The target was a gamma-glutamylcyclotransferase AIG2-like domain-containing protein from Allomuricauda, possibly a single domain of it.

Target sequence: MKCTQHYFCYSDLQTNERQLQVLGRKITGKKDILKGFKLVEKQGFDAPFAVQSNNPVHKLEGTLYNISFVDLFHLDEYEEQFKTTRIKAELRSGLMAWVYIDSLN

Starting nanobody, numbered sequentially along the chain: EVQLVESGGGLVQAGGSLRLSCVASGIILSEYLMAWYRQPPGNERDWVATIFRDITLYADSVKGRFTVSRDNAKNTLYLQMNSLEPEDTATYYCWDQRNGIWGQGTLVTVSS

Predicted complex (target, then binder):
Amino acid sequence: MKCTQHYFCYSDLQTNERQLQVLGRKITGKKDILKGFKLVEKQGFDAPFAVQSNNPVHKLEGTLYNISFVDLFHLDEYEEQFKTTRIKAELRSGLMAWVYIDSLN
Amino acid sequence: EVQLVESGGGLVQAGGSLRLSCVASGIILSEYLMAWYRQPPGNERDWVATIFRDITLYADSVKGRFTVSRDNAKNTLYLQMNSLEPEDTATYYCWDQRNGIWGQGTLVTVSS
């Protein structure tokens, strides 16, 4: 399984337990930062979601993972229930990565 | 309550075939992304195959030998395993991604 996709995660999917439940496997990554985004609360959901911010000092701390296309396919179907979408964004490290953001605002 | 129950595992000679079943209750299988995973003895759980709507995906190690399918009338997911090799020895698990639910697994042993 070729891990050619960069994925930046700021959520509890950074835990082994959540990774096993959502991806069916554990993944390893390295800390990174996404600038220009902030977390907002979303009615009916337990956890906050990323939205793009007009304030350039806003940032999210998270983890960059290298994952397969199959991992992305599984993530997309899982994230649908939270009404998020993924975009490509540049991390502080300079790498482009997929990030799931709130699609409702 | 959501439950997944795997069956059909057993001892088989290399080159042989088995069909695994996963019967679901509490969900309608056709609405969800479903997958098969396997855990070889002493190893981590590995992805085998995924089915969602008309899309099927396979791990390279099983492509052309394994087929995932479902019978919506029986609310059952299948894994047809052909040309089995000793490296296919594992406990096979059915997985419902939306609810995060795993079955208890069914053991497949492939002897040389």

Nothing was measured in the lab: every structure was computed, and every outcome reflects a prediction of the interface.

The first variant combined L29V in the nanobody's CDR1 with I55T in CDR2. Leu29 had no steady contact with the target, while Ile55 lay against the target's Phe73. The pair ranked better and became the working design. Val29 stayed off the interface and Thr55 still touched Phe73, while the binder's Trp95 traded a hydrogen bond to the Gln21 backbone for packing on Leu23 and Gly24. These shifts did not clearly explain the gain.

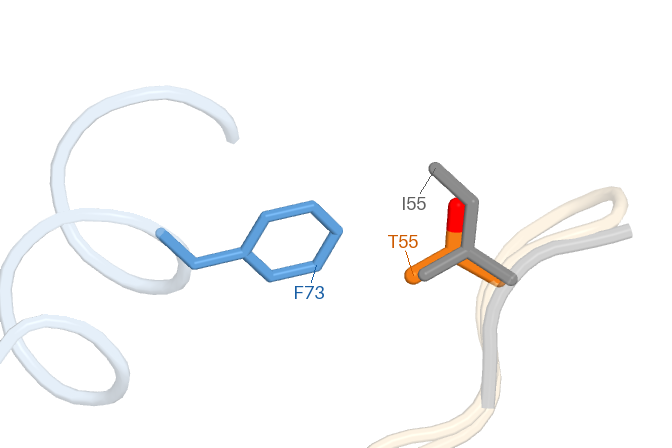
I55T beside Phe73, with the old side chain in gray, the new one in orange and target residues in blue. These views use one predicted model apiece and draw its polar contacts as dashes; the text counts only contacts that most of the models share.

Next came L33N in CDR1 and F52H in CDR2. Leu33 packed on Phe73, His74 and Glu77 of a target helix, and Phe52 shared Phe73 and Glu77. This variant ranked far worse. His52 hydrogen-bonded to Glu77 and the binder's Arg53 formed a salt bridge with Glu80, but neither substituted residue reached Phe73. Polar contacts apparently could not make up for uncovering that ring.

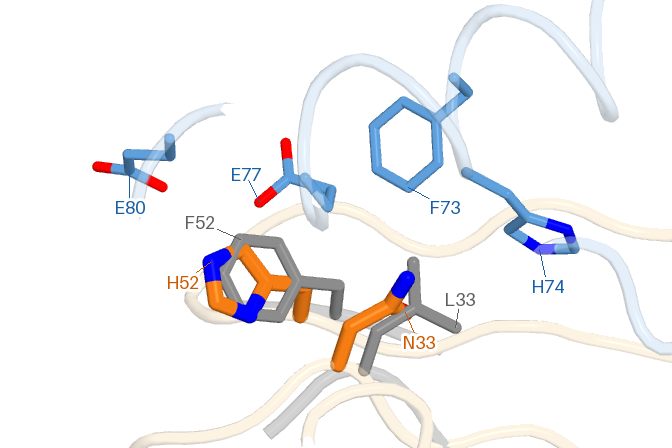
L33N and F52H with the target's Phe73, His74, Glu77 and Glu80.

L33S shortened the same leucine, alongside Q97Y in CDR3, where Gln97 hydrogen-bonded to the backbone of the target's Val22 and His74. The ranking fell steeply, and the model could not place the nanobody reliably. Lost packing at 33 or crowding at 97 could have been responsible.

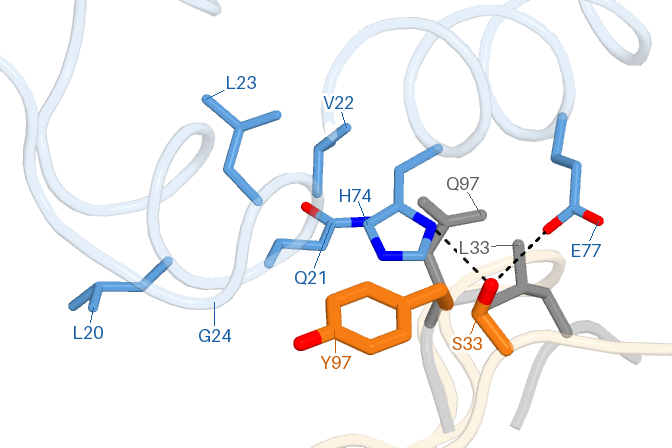
Q97Y and L33S near the target's Val22, His74 and Glu77.

F52N replaced the ring lying on the target's Phe73 and Glu77, and G100V added a side chain where CDR3 only grazed Gln21. The ranking was essentially unchanged, so neither was kept. Asn52 still touched Phe73 and hydrogen-bonded to Glu77, while Val100 packed on Gln21. Position 52 seemed not to require a ring.

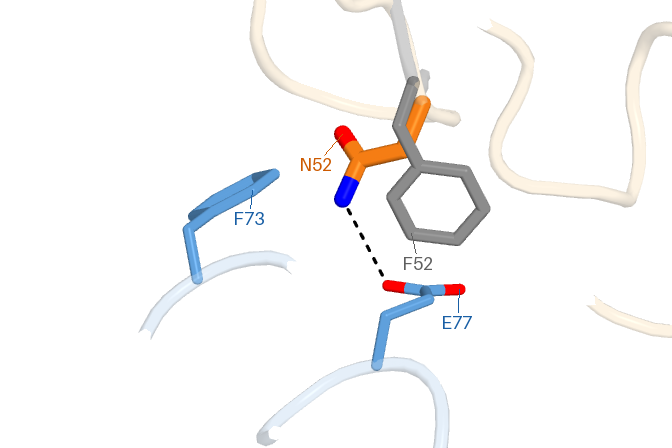
F52N beside the target's Phe73 and Glu77.

L33Y enlarged the residue facing the target's Phe73, His74 and Glu77. It came with W95I in CDR3, whose tryptophan spanned Gln21 through Gly24 and His74. Together they ranked far worse, with no dependable binding arrangement. Isoleucine probably could not cover the same ground as the broad indole, though Tyr33 may have been disruptive too.

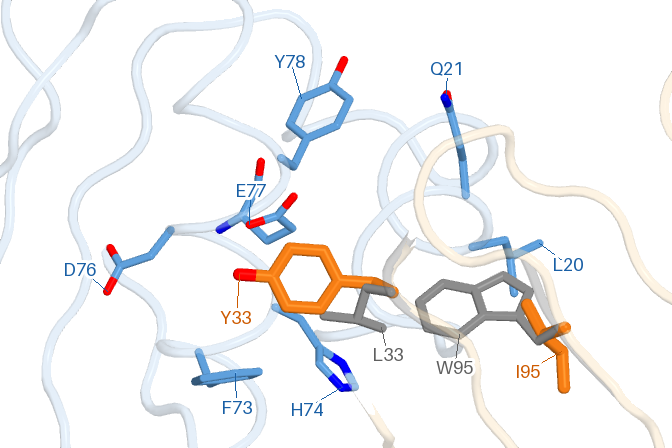
L33Y and W95I, laid onto the earlier design's pose, near the target's Gln21, Phe73, His74 and Glu77.

W95L and Q97F altered both CDR3 residues that met the target's Val22 and His74, one through its ring and the other through hydrogen bonds. The result ranked far below the working design, and its placement was uncertain. Moving the aromatic bulk from 95 to 97 apparently did not preserve the fit between the two target helices.

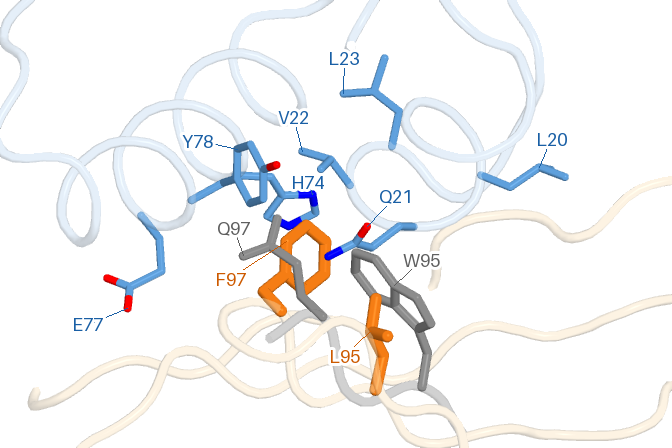
Q97F and W95L near the target's Gln21, Val22, His74 and Tyr78.

L33S was then paired with L57F in CDR2. Both leucines rested on the target's Phe73. This variant ranked much worse and yielded no trustworthy pose. A larger residue at 57 did not rescue a smaller one at 33, perhaps because Leu33 also covered His74 and Glu77.

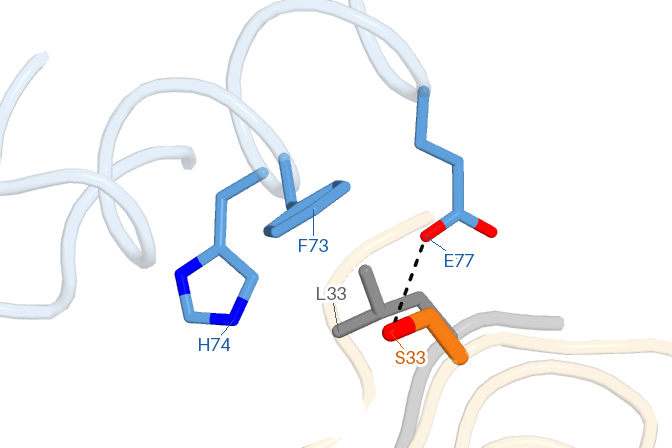
L33S facing the target's Phe73, His74 and Glu77.

F52Y added a hydroxyl to the ring on the target's Phe73 and Glu77, while L57A trimmed a leucine that touched Phe73. A large drop in rank followed. Tyr52 kept its packing and gained a hydrogen bond to Glu80, but Ala57 left Phe73 and merely brushed Val70. Lost hydrophobic cover was the likelier cause, although the substitutions were not tested separately.

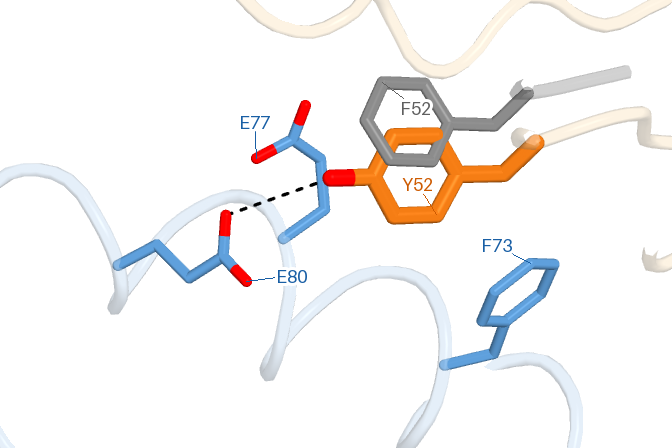
F52Y with the target's Phe73, Glu77 and Glu80.

T56I changed a CDR2 residue with no steady target contact, and Q97L removed the amide that hydrogen-bonded to the target's backbone at Val22 and His74. This pair ranked better and joined the working design. Ile56 remained off the interface, whereas Leu97 packed against Val22, His74, Glu77 and Tyr78. The binder's Trp95 regained its bond to Gln21 and released Leu23 and Gly24. The contacts suggested that this recess favored a nonpolar filling, though a contribution from Ile56 could not be excluded.

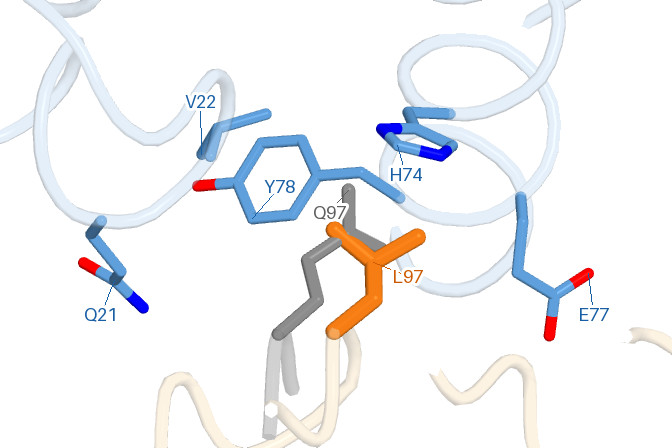
Q97L among the target's Val22, His74, Glu77 and Tyr78.

R98V and N99S lay further along CDR3. Arg98 now formed a salt bridge with the target's Glu77 and packed on Gln81, while Asn99 scarcely reached Gln21. The variant ranked worse. Val98 and Ser99 only skimmed Gln21, and the binder's Leu97 lost contact with His74. Leaving Glu77 without this polar partner plausibly contributed.

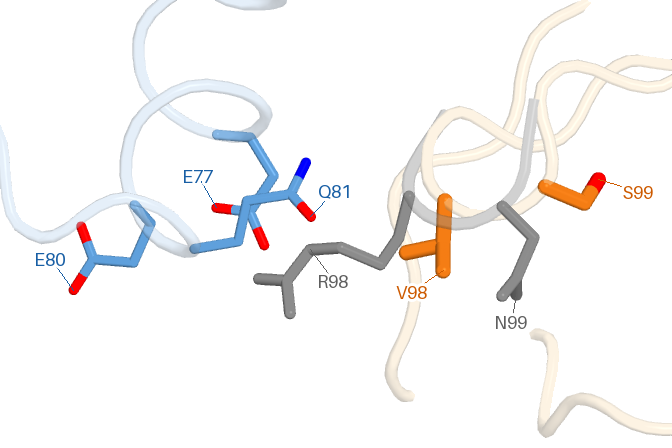
R98V and N99S with the target's Glu77, Glu80 and Gln81.

R98E reversed the charge paired with the target's Glu77, and G100A added a methyl group where glycine grazed Gln21. These ranked far worse. Ala100 packed on Gln21, but Glu98 made no lasting contact and the binder's Thr55 slipped off Phe73. Repulsion from the target's Glu77 and nearby Glu80 was a likely reason.

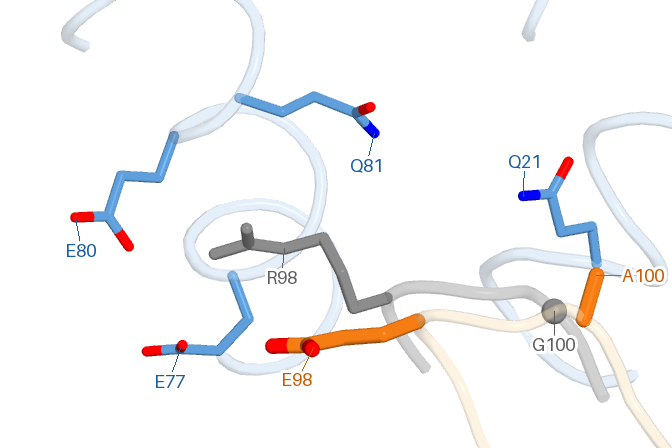
R98E and G100A near the target's Gln21, Glu77, Glu80 and Gln81.

L97V shortened the leucine nestled among the target's Val22, His74, Glu77 and Tyr78, and R98K swapped the salt-bridging arginine for another positive residue. Both were conservative substitutions, and the variant ranked worse. Val97 retained only His74, and Lys98 touched Glu77 without a salt bridge. Reach and geometry seemed to matter beyond hydrophobicity or charge.

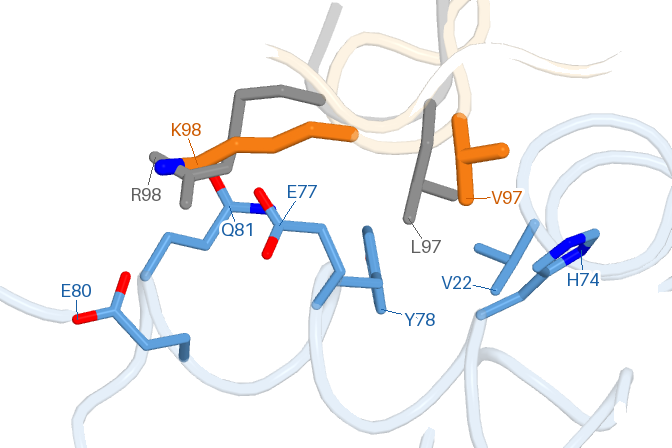
L97V and R98K near the target's Val22, His74, Glu77 and Tyr78.

L33Y was combined with G100L, enlarging both the leucine on the target's Phe73, His74 and Glu77 and the glycine at the edge of Gln21. The variant ranked far lower, with no settled pose. Because Trp95 was intact this time, the result strengthened the suspicion that tyrosine fitted poorly at 33, although Leu100 could have shared the blame.

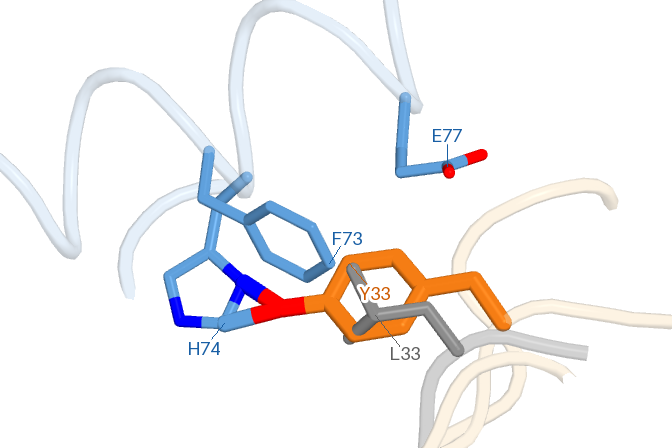
L33Y facing the target's Phe73, His74 and Glu77.

F52L replaced the ring on the target's Phe73 and Glu77, and R98H replaced the arginine that reached Glu77 and Gln81. The combination ranked better, and both were carried into the working design. Leu52 preserved the phenylalanine's contacts, while His98 packed against Glu77 and hydrogen-bonded to it. A compact polar partner apparently could stand in for the salt bridge, but which substitution drove the gain remained unresolved.

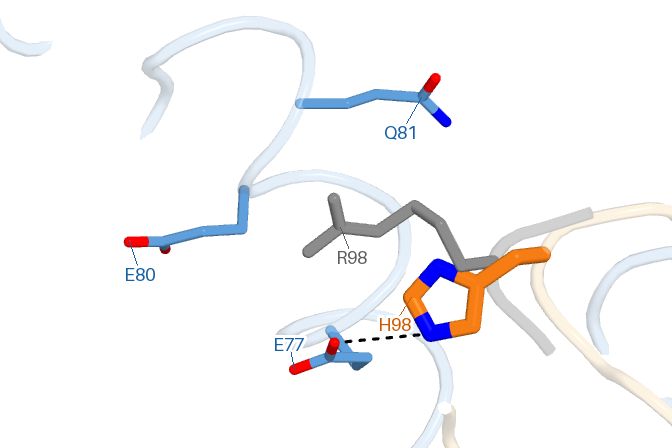
R98H with the target's Glu77, Glu80 and Gln81.

L33N and L57I changed two leucines touching the target's Phe73, the first also contacting His74 and Glu77. They ranked far worse, and the model found no convincing placement. Isoleucine kept position 57 hydrophobic, so the polar Asn33 was the more obvious suspect.

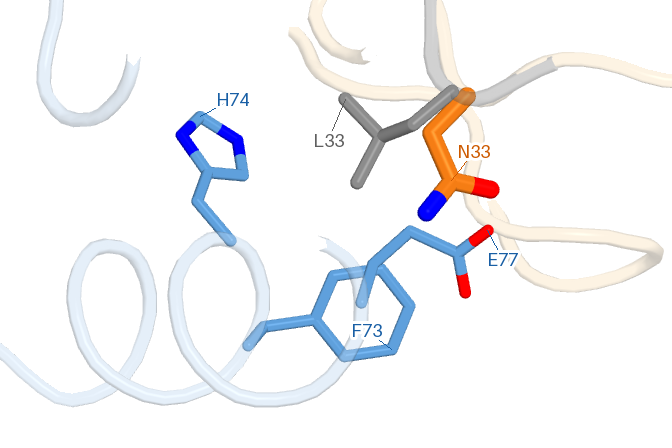
L33N, laid onto the earlier design's pose, beside the target's Phe73, His74 and Glu77.

L52F restored phenylalanine where leucine met the target's Phe73 and Glu77, while L97G removed the side chain lying on His74, Glu77 and Tyr78. The ranking dropped sharply. Both new residues made only glancing contact, and the binder's framework residues Tyr37 and Trp102 gained hydrogen bonds to His74 and Gln21, respectively. Since Phe52 had served in earlier working designs, emptying the recess at 97 probably mattered more.

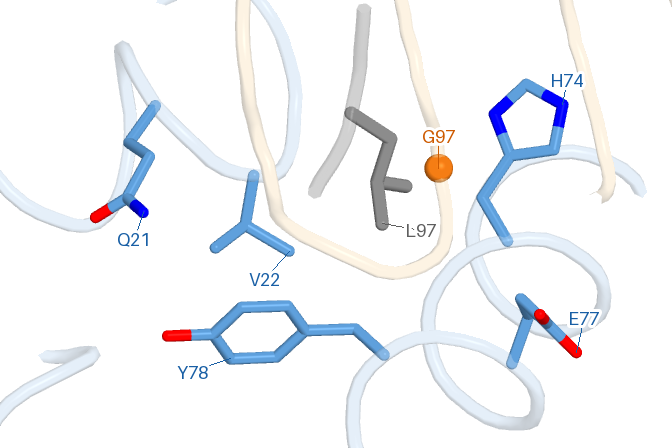
L97G near the target's Val22, His74, Glu77 and Tyr78.

T50N changed a CDR2 threonine that packed on the target's Phe73 and hydrogen-bonded to His74, and N99Y enlarged a residue that barely reached Gln21. This variant ranked far worse. The nanobody adopted a different pose, with Asn50 bonding to the target's Lys88 backbone and Tyr99 resting on Asn105. Disturbing the small, snug threonine may have undone the original arrangement, though Tyr99 could also have favored the move.

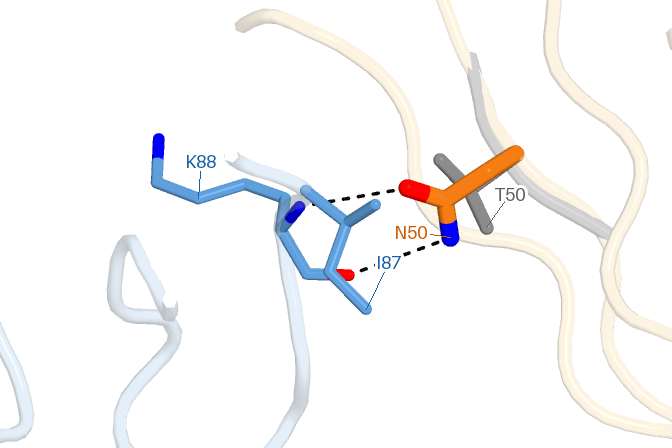
T50N near the target's Ile87 and Lys88, with the old binder laid onto the new pose.

L33Y and L52F put aromatic rings in place of two leucines that shared the target's Phe73 and Glu77. The pair ranked far below the working design and could not be placed with confidence. With Phe52 previously tolerated, crowding by Tyr33 was the simplest interpretation.

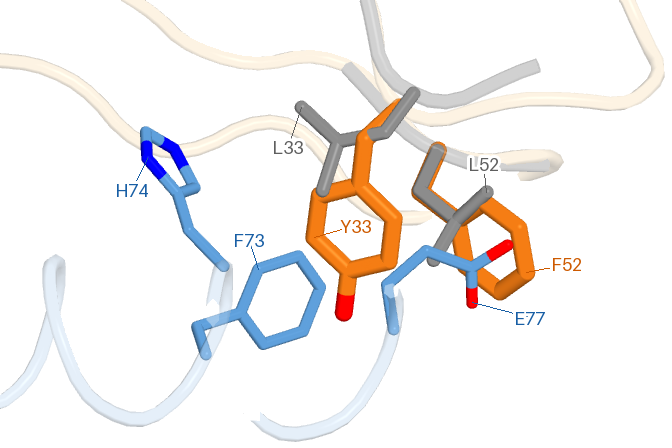
L33Y and L52F, laid onto the earlier design's pose, near the target's Phe73, His74 and Glu77.

L33S and G100L took bulk away from the target's Phe73, His74 and Glu77 and added it beside Gln21. They ranked far worse. Ser33 made only a hydrogen bond to Glu77, while Leu100 packed on Gln21, Val22 and Tyr78. The binder's Tyr37 shifted from Leu23 and Gly24 to His74, and Thr55 left Phe73. The added CDR3 packing apparently could not offset the loss of Leu33.

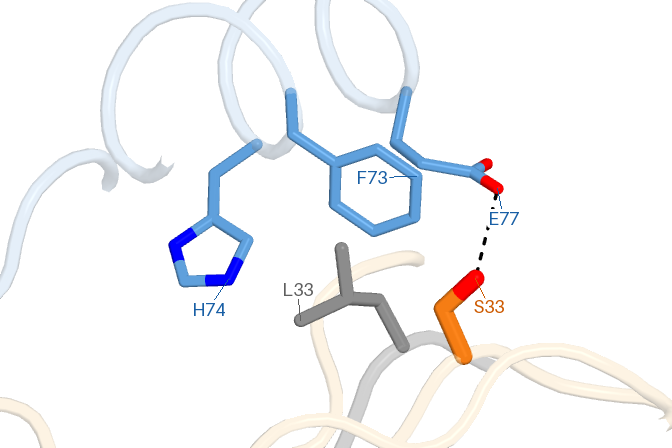
L33S beside the target's Phe73, His74 and Glu77.

The best design overall carried L29V, F52L, I55T, T56I, Q97L and R98H. It ranked far better than the starting nanobody, although its predicted interface was only moderately confident.

Final sequence: EVQLVESGGGLVQAGGSLRLSCVASGIIVSEYLMAWYRQPPGNERDWVATILRDTILYADSVKGRFTVSRDNAKNTLYLQMNSLEPEDTATYYCWDLHNGIWGQGTLVTVSS

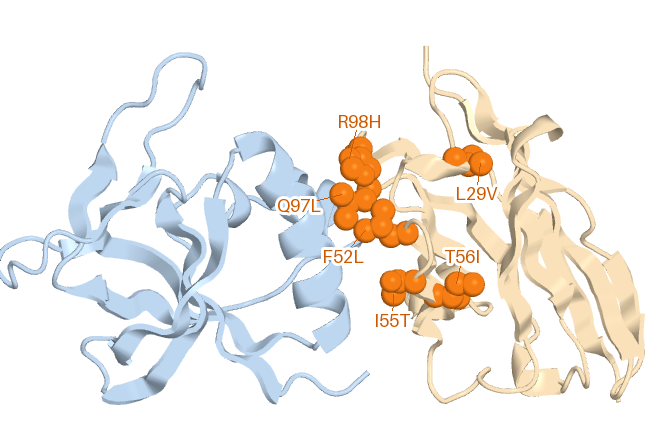
The whole final complex, with the target in pale blue, the binder in pale orange and side chains that differ from the start as orange spheres.

The predictions favored close, mostly nonpolar coverage of the target helix bearing Phe73, His74 and Glu77. The binder's Leu33 looked central: every variant carrying serine, asparagine or tyrosine there ranked far worse, though always alongside another substitution. Leu57, Thr55 and Leu52 surrounded Phe73, with position 52 tolerating varied chemistry, and Thr50 added a hydrogen bond to His74. Toward the neighboring target helix, the favored residues were a broad Trp95 over Gln21 and Val22 and a leucine at 97 against His74 and Tyr78. The framework completed the site, with Trp47 on Val70, Tyr37 bonded to the Leu23 backbone and Trp102 on Gly24.

At the acidic edge, the predictions favored hydrogen-bond donors suited to the target's Glu77, supplied in the final design by His98 and a salt bridge from Arg53. They argued against a negative charge at 98, smaller side chains at 57, 95 or 97, and any trade of packing on Phe73 for extra polar contacts at the rim.